# Pairing a minibinder with the strands of yeast Ctf8

The surface this binder covers is a stretch of β-strands and loops near the C-terminus of chromosome transmission fidelity protein 8 (Ctf8) from Saccharomyces cerevisiae. It offers exposed backbone edges and a hydrophobic patch bordered by charged side chains. A 74-residue minibinder pairs its first and third strands with those edges and rests its helices against the patch.

Target sequence: MPSVDIDASQWQKLTQSREKQTTVITPLGMMMLEIQGELELPKDFASLARRDSPNEGRFSEQDGETLIRFGSLQIDGERATLFVGKKQRLLGKVTKLDVPMGIMHFNSKDNKVELVDVMKYKVIFKDRPLPIM

Starting binder sequence: GIRKISADFKQKFTKEEVEKQIKENPSIKAKKLGDGLYAWWVPISLYTDEERVEGIKEIMKLLLPGKEFSVKEN

In silico complex, binder last:
């Protein structure tokens, strides 16, 4: 089962941006994450996700570097779970996009534009957050 | 995997030129995802290499009009 860490920028775009969308790279390819509709996040949910605390699993080390972890995405078929902090999870559904999106990287230094992926799926989070238990 | 496909331009371009075209042309359905990274909506399939080549040609003509490029498959 693929599992992907969500960094600070991705978390901010998912929870605080107007679109409530971010992208992640998964073993299944690049996917869009979206909080949809009237989903209300608990007050401590957002606060806990943004708090910088090494004792709460918000940091990890890999190859001698410290990575800031704001959440972890686990995908199982058409179901997805976004784990936030130690106590909360958000349930999502993997949904096929109506029209696939081309992902382009504009490299001005090399005068190139590369088609780096085709995004075919998104994960929609509509349900109330649940305790991890 | 996806075979890598690129548009190699003969003139320099900037990110500001691309963003201007998106802003000034609402029919171009594109979204900035990060520094230099964009998602664009193409009303054609992007599943075969031929479709991806045609798709990138179409969007480059819209986003960087007047610039010459060649499409390469790697």
């Amino acid at each position: 089962m693929p599992s992907v860490d969500i960094d600070a920028s991705q978390w901010q775009k998912l929870t605080q941006s107007r679109e409530k969308q971010t992208t992640v790279i998964t073993p299944l390819g690049m996917m869009m994450l979206e909080i949809q509709g009237e989903l209300e996040l608990p007050k401590d949910f957002a606060s806990l996700a943004r708090r910088d605390s090494p004792n709460e699993g918000r940091f990890s080390e890999q190859d001698g570097e410290t990575l800031i972890r704001f959440g972890s995405l686990q995908i199982d078929g058409e179901r997805a779970t976004l784990f936030v902090g130690k106590k909360q999870r958000l349930l999502g559904k993997v949904t096929k996009l109506d029209v696939p999106m081309g992902i382009m990287h504009f490299n001005s230094k090399d005068n190139k534009v590369e088609l780096v992926d085709v995004m075919k799926y998104k994960v929609i989070f509509k349900d109330r957050p649940l305790p991890i238990m | 995997g996806i075979r890598k496909i690129s548009a190699d331009f003969k003139q320099k371009f900037t990110k500001e030129e691309v963003e201007k075209q998106i802003k000034e042309n609402p029919s171009i359905k594109a979204k900035k995802l990060g520094d230099g990274l964009y998602a664009w909506w193409v009303p054609i399939s992007l599943y075969t290499d031929e479709e991806r080549v045609e798709g990138i040609k179409e969007i480059m003509k819209l986003l960087l009009p007047g610039k010459e490029f060649s499409v390469k498959e790697n």

All structures and binding outcomes here are computed, and none comes from an experiment. Each variant is built on and compared with the reference, the best design so far, which is initially the starting binder. Mutations are always in the binder. Residues numbered above 74 belong to the target, and lower numbers are the binder's unless stated otherwise.

## The first strand and the loop that follows

What does I2L/F9N/T14W/K15L do around the first strand? Computed binding goes down. In the reference, I2 lies against D117, while F9 makes a backbone hydrogen bond with N111 and packs against N111 and V113. T14 and K15 only graze S108. The variant cannot be placed reliably on the target, so its contacts are unknown. Trading the F9 ring for a small amide is a plausible cause, though it is not isolated here.

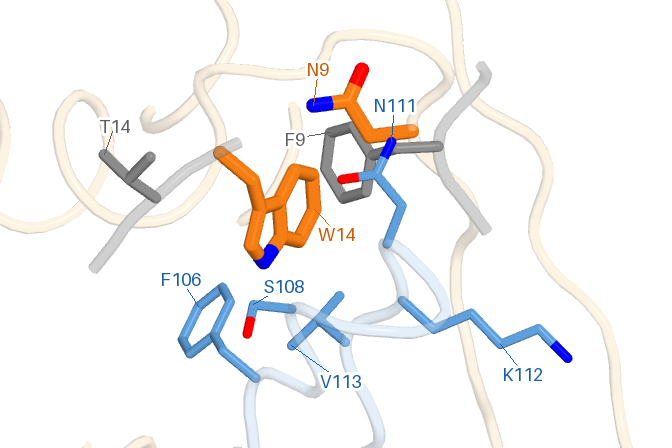
T14W and F9N beside target F106, S108, N111 and V113, with old side chains in gray, new ones in orange and target residues in blue. Each close-up shows one of several predicted models, with close polar atoms joined by dashes; the text counts only contacts that most of the models share.

How does Q11T/L63Y fare, with one mutation in the loop and one in the second helix? It is predicted to be tolerated, and the reference stays. T11 gains a backbone hydrogen bond to N111, but Y63 loses the contact that leucine had with F106. The binder also shifts, breaking the backbone bond between G36 and F106, so gains and losses may cancel.

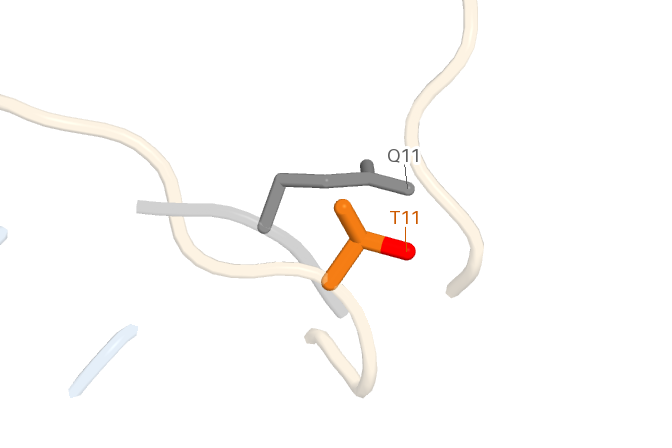
The Q11T mutation in the binder's loop.

## Around the hydrophobic patch

What happens with I5E/L37Y/W40F/Y47W? Computed binding holds level. E5 and F40 keep their backbone bonds to L115 and G102, respectively, as strand pairing uses main-chain atoms. F40 still covers M104, and Y37 trades I103 for V116. In the loop after the third strand, Y47 touches P100 and K120, whereas W47 leaves K120 and spreads from P100 to M104, L115 and V118. This broader footprint brings no net gain.

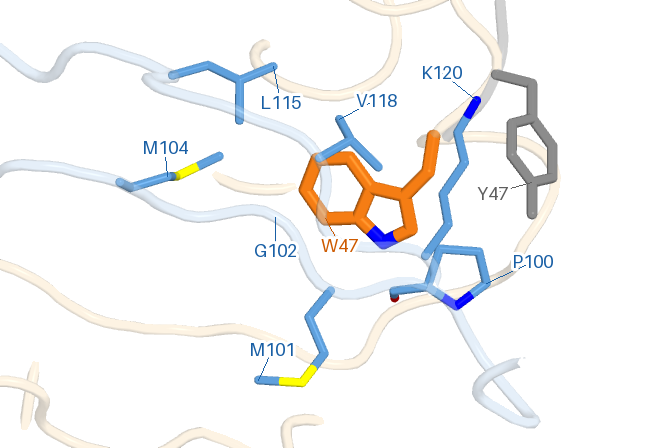
Y47W among target P100, M101, M104, L115, V118 and K120.

Does R52V, in the second helix, make a difference? The variant is predicted to bind about as well as the reference. The long arginine side chain rests on L115, which the shorter valine hardly reaches. I5 now packs against that leucine, perhaps making up for the loss.

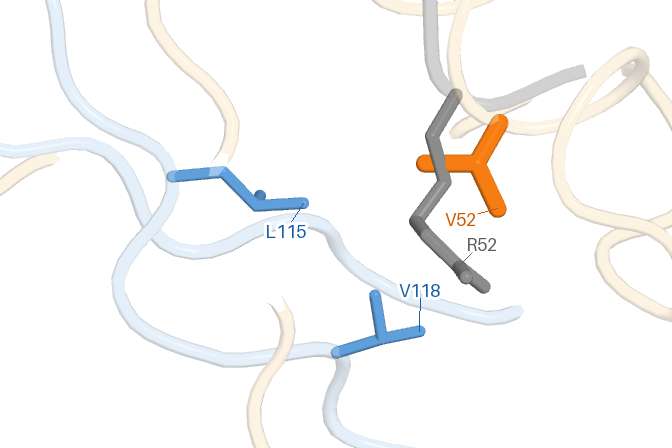
R52V near target L115 and V118.

What about leucine there, within D8Q/Q11H/F13L/R52L? This set is predicted to be neutral. L52 reaches both L115 and V118. F13 nestles into the target's turn between F106 and V113, while the smaller L13 packs only against F106. Q8, H11 and L13 all form hydrogen bonds with N111, which may offset the reduced packing.

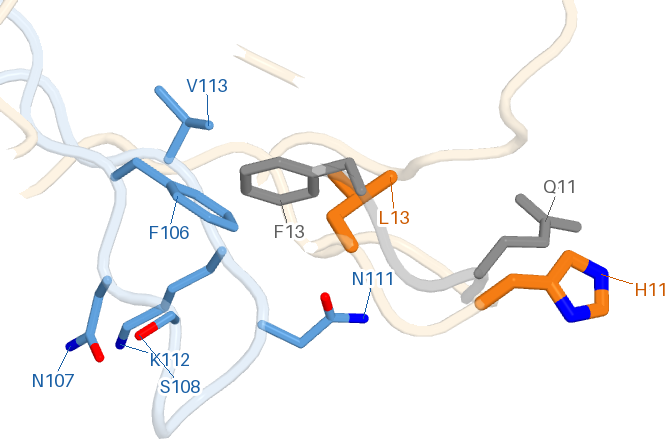
F13L and Q11H with target F106, N107, S108, N111, K112 and V113.

How does T14S/V18I play out at the start of the first helix? Computed binding is essentially unchanged. S14 gives up a marginal contact with S108, and I18 sits against F106 just as valine does. A branched hydrophobic side chain of either size seems to suit that ring.

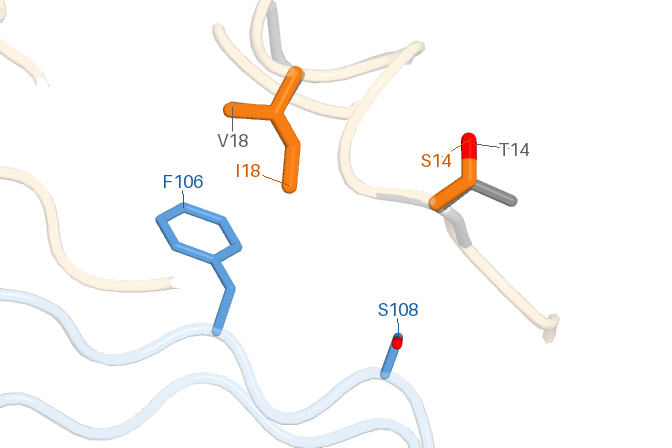
V18I and T14S near target F106 and S108.

## Side chains along the paired strands

What does an aromatic ring do on the first strand, with I5F? The variant is predicted to bind worse. The backbone bond to L115 survives, but elsewhere F13 loses N107, I59 loses M104 and L33 loses target T23, while other contacts appear. The bulkier ring may nudge the binder into a poorer fit, although the contacts at position 5 itself do not explain the drop.

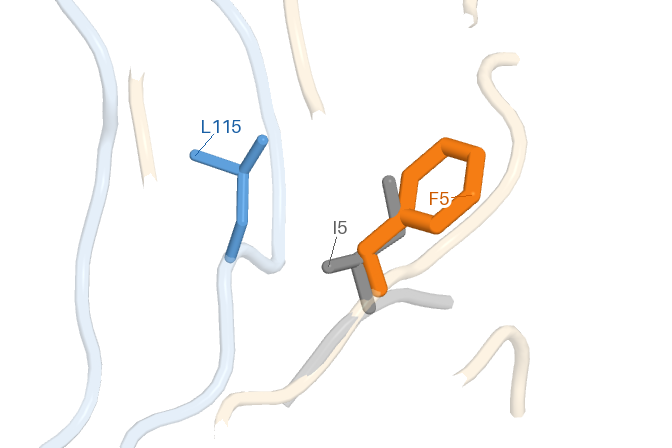
I5F beside target L115.

Where does I5H/F9S/G36T/R52D land? It underperforms in silico by a wide margin. No dependable model of the complex emerges, so any explanation rests on the old contacts. Serine cannot reproduce the packing of F9 against V113, and aspartate puts a short, charged group where R52 meets L115. Threonine might also strain the loop where G36 bonds to the F106 backbone. The blame cannot be assigned to any one mutation.

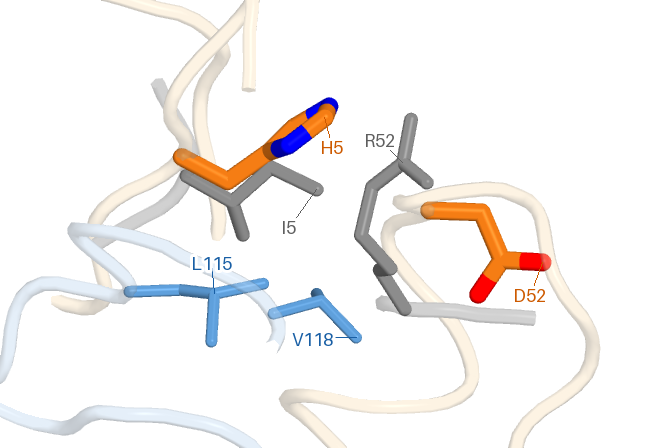
I5H and R52D with target L115 and V118.

And F9Q/V18F, which removes one ring and adds another? The pair is predicted to be damaging. Q9 keeps the backbone bond to N111 but no longer packs against V113. F18 still meets F106, while nearby F13 loses N107 and S108. Crowding by F18 is possible, but every variant with a polar residue at position 9 has underperformed, suggesting that V113 prefers hydrophobic cover. The starting binder remains the reference.

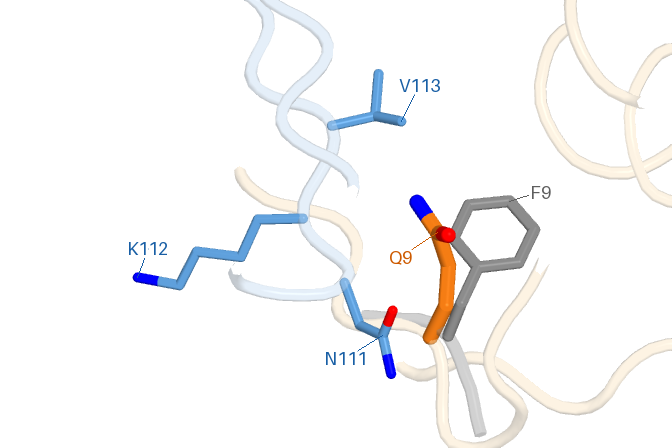
F9Q beside target N111, K112 and V113.

## The third strand

What is the effect of I2L/W41E? Computed binding goes up, and this variant becomes the reference. L2 lets go of D117. E41 lies against M101 as the tryptophan did, and neighboring V42 gains a backbone hydrogen bond with P100, although M60 loses M104. A slimmer, more soluble side chain may let the strand pairing extend further, but neither mutation is tested alone.

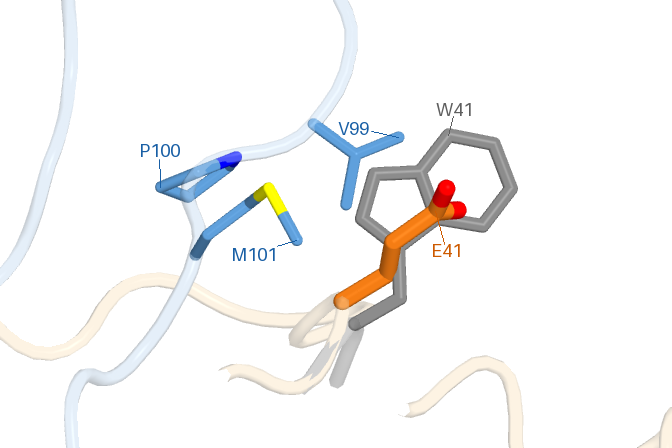
W41E alongside target V99, P100 and M101.

How does D8Y/Q11E/W40F/V42S compare with this new reference? It is predicted to bind about equally well and is not carried forward. Y8 rests on K112 as aspartate does, and position 11 remains peripheral. F40 and S42 preserve the backbone bonds to G102 and P100. Once again F40 covers M104 and reaches F106 in place of L115, so either large aromatic appears workable.

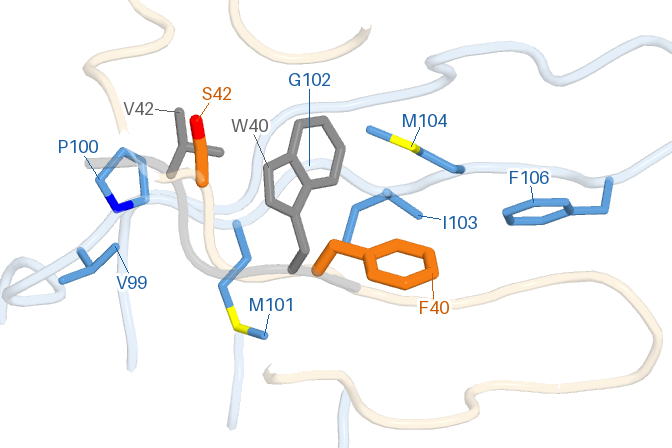
W40F and V42S with target P100, G102, M104 and F106.

What comes of placing phenylalanines in the third strand and second helix, with A39F/M60F? The variant underperforms in silico. Where A39 touches only M101, F39 also reaches target M32, I103 and M119. F60 keeps V113 but exchanges F106 for M104. Meanwhile L37 loses I103 and W40 loses L115, so the rigid rings may be making their contacts at the expense of existing packing.

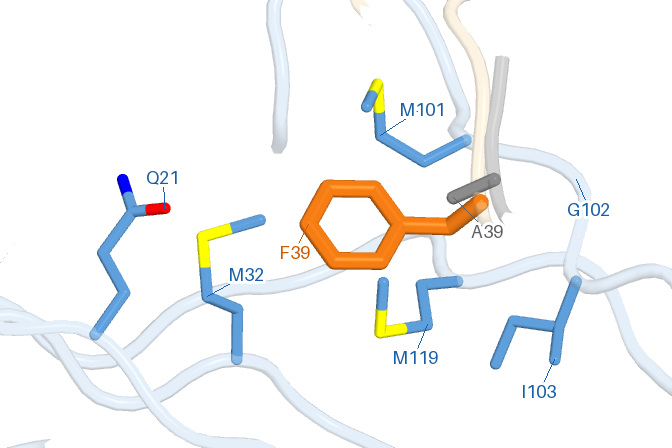
A39F among target Q21, M32, M101, I103 and M119.

## The polar side of the first strand and its loop

Does S6T/K12P shift the balance? Computed binding stays about the same, and the reference is unchanged. On the strand, S6 leans on E114, while T6 leans on K112. Proline should stiffen the loop, but like the lysine it only brushes N111. Farther off, K31 loses its hydrogen bond to target Q21 and I56 picks up L115.

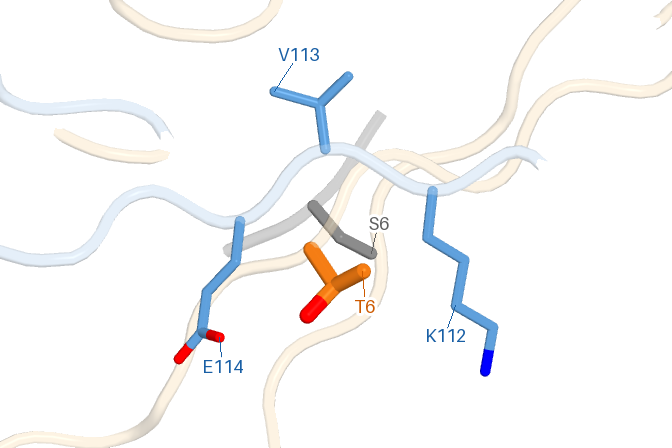
S6T next to target K112, V113 and E114.

What if that pair is part of K4R/S6T/K12P/V42S? This variant slightly outperforms the reference in silico and replaces it. K4 scarcely reaches E114, but R4 packs against it and forms a salt bridge. T6 also rests on E114, P12 stays peripheral and S42 keeps the backbone bond to P100. The other three mutations have appeared in neutral variants, which makes the new charge pair a reasonable but unproven explanation.

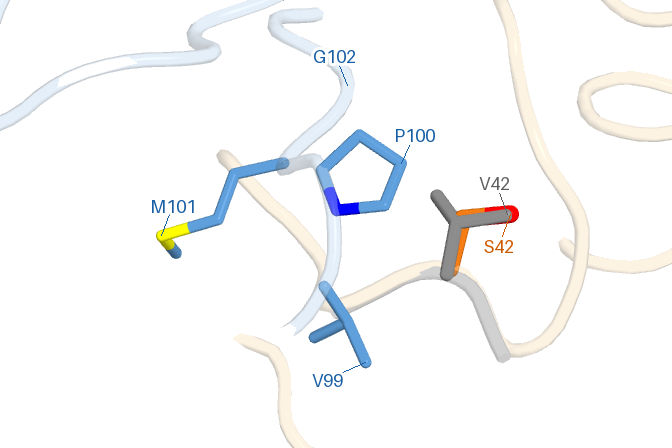
V42S alongside target V99, P100, M101 and G102.

How does the loop respond to the amides of Q11N/P12Q? They are predicted to be tolerated, without a gain, so Q11 and P12 stay. Both positions make only glancing contact with N111 before and after, and the rest of the interface is unchanged. These side chains seem to contribute little.

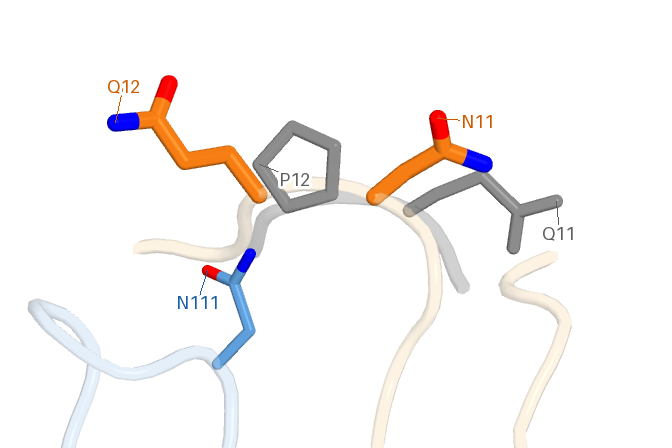
Q11N and P12Q near target N111.

## The end of the third strand and the loop beyond

What does W40H/E41Y/Y47W/L64Y bring? Computed binding falls sharply. H40 keeps its backbone bond to G102 and still touches M104, but loses L115. Y41 holds M101 but not V99, W47 leaves K120 with no steady partner, and the bond between S42 and P100 disappears. Y64 gains packing against F106. Since W47 appeared earlier in a neutral variant, the smaller, more polar H40 and the bulkier Y41 are likelier suspects, though neither is isolated.

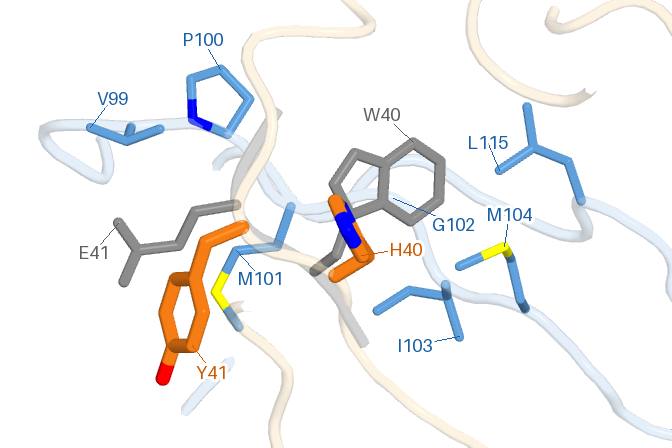
W40H and E41Y with target V99, P100, M101, G102, M104 and L115.

What does Y47D do by itself? It is predicted to be slightly advantageous and joins the reference. Tyrosine simply packs against K120, whereas aspartate forms a salt bridge with it. No other contact changes, so charge pairing is the likely source of the small gain.

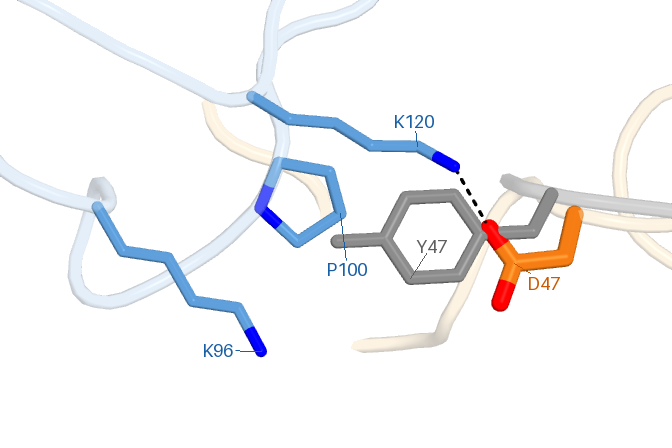
Y47D near target K96, P100 and K120.

## The interface as a whole

The best design carries I2L/K4R/S6T/K12P/W41E/V42S/Y47D. It is predicted to bind far better than the starting binder, with moderate confidence in the modelled interface.

Final binder sequence: GLRRITADFKQPFTKEEVEKQIKENPSIKAKKLGDGLYAWESPISLDTDEERVEGIKEIMKLLLPGKEFSVKEN

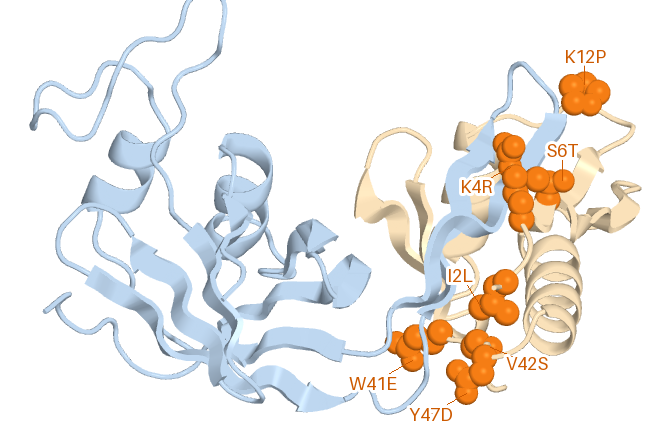
The final complex, with the target in pale blue, the binder in pale orange and side chains that differ from the start as orange spheres.

The predictions favor a binder that pairs with both target edges. Binder positions 5, 7 and 9 bond to the backbone of L115, V113 and N111, while positions 36, 38, 40 and 42 follow F106, M104, G102 and P100. Between these edges, the models favor hydrophobic cover: phenylalanine at 9 against V113, a large aromatic at 40 over M104, and nonpolar side chains at 13, 18 and 60 around F106.

At the rim, the predictions lean modestly toward complementary charges, with aspartate at 47 facing K120 and, less certainly, arginine at 4 facing E114. Glutamate at 41 accompanies the clearest gain, while positions 8, 11 and 12 accept varied side chains.

The changes to avoid, by these predictions, are phenylalanine at 5 and, judging from combined mutations, polar residues at 9, histidine at 40 with tyrosine at 41, and phenylalanines at both 39 and 60. A larger side chain can touch more of Ctf8 without raising computed binding. The favored design keeps its strands paired, the hydrophobic patch covered and the charges at the rim matched.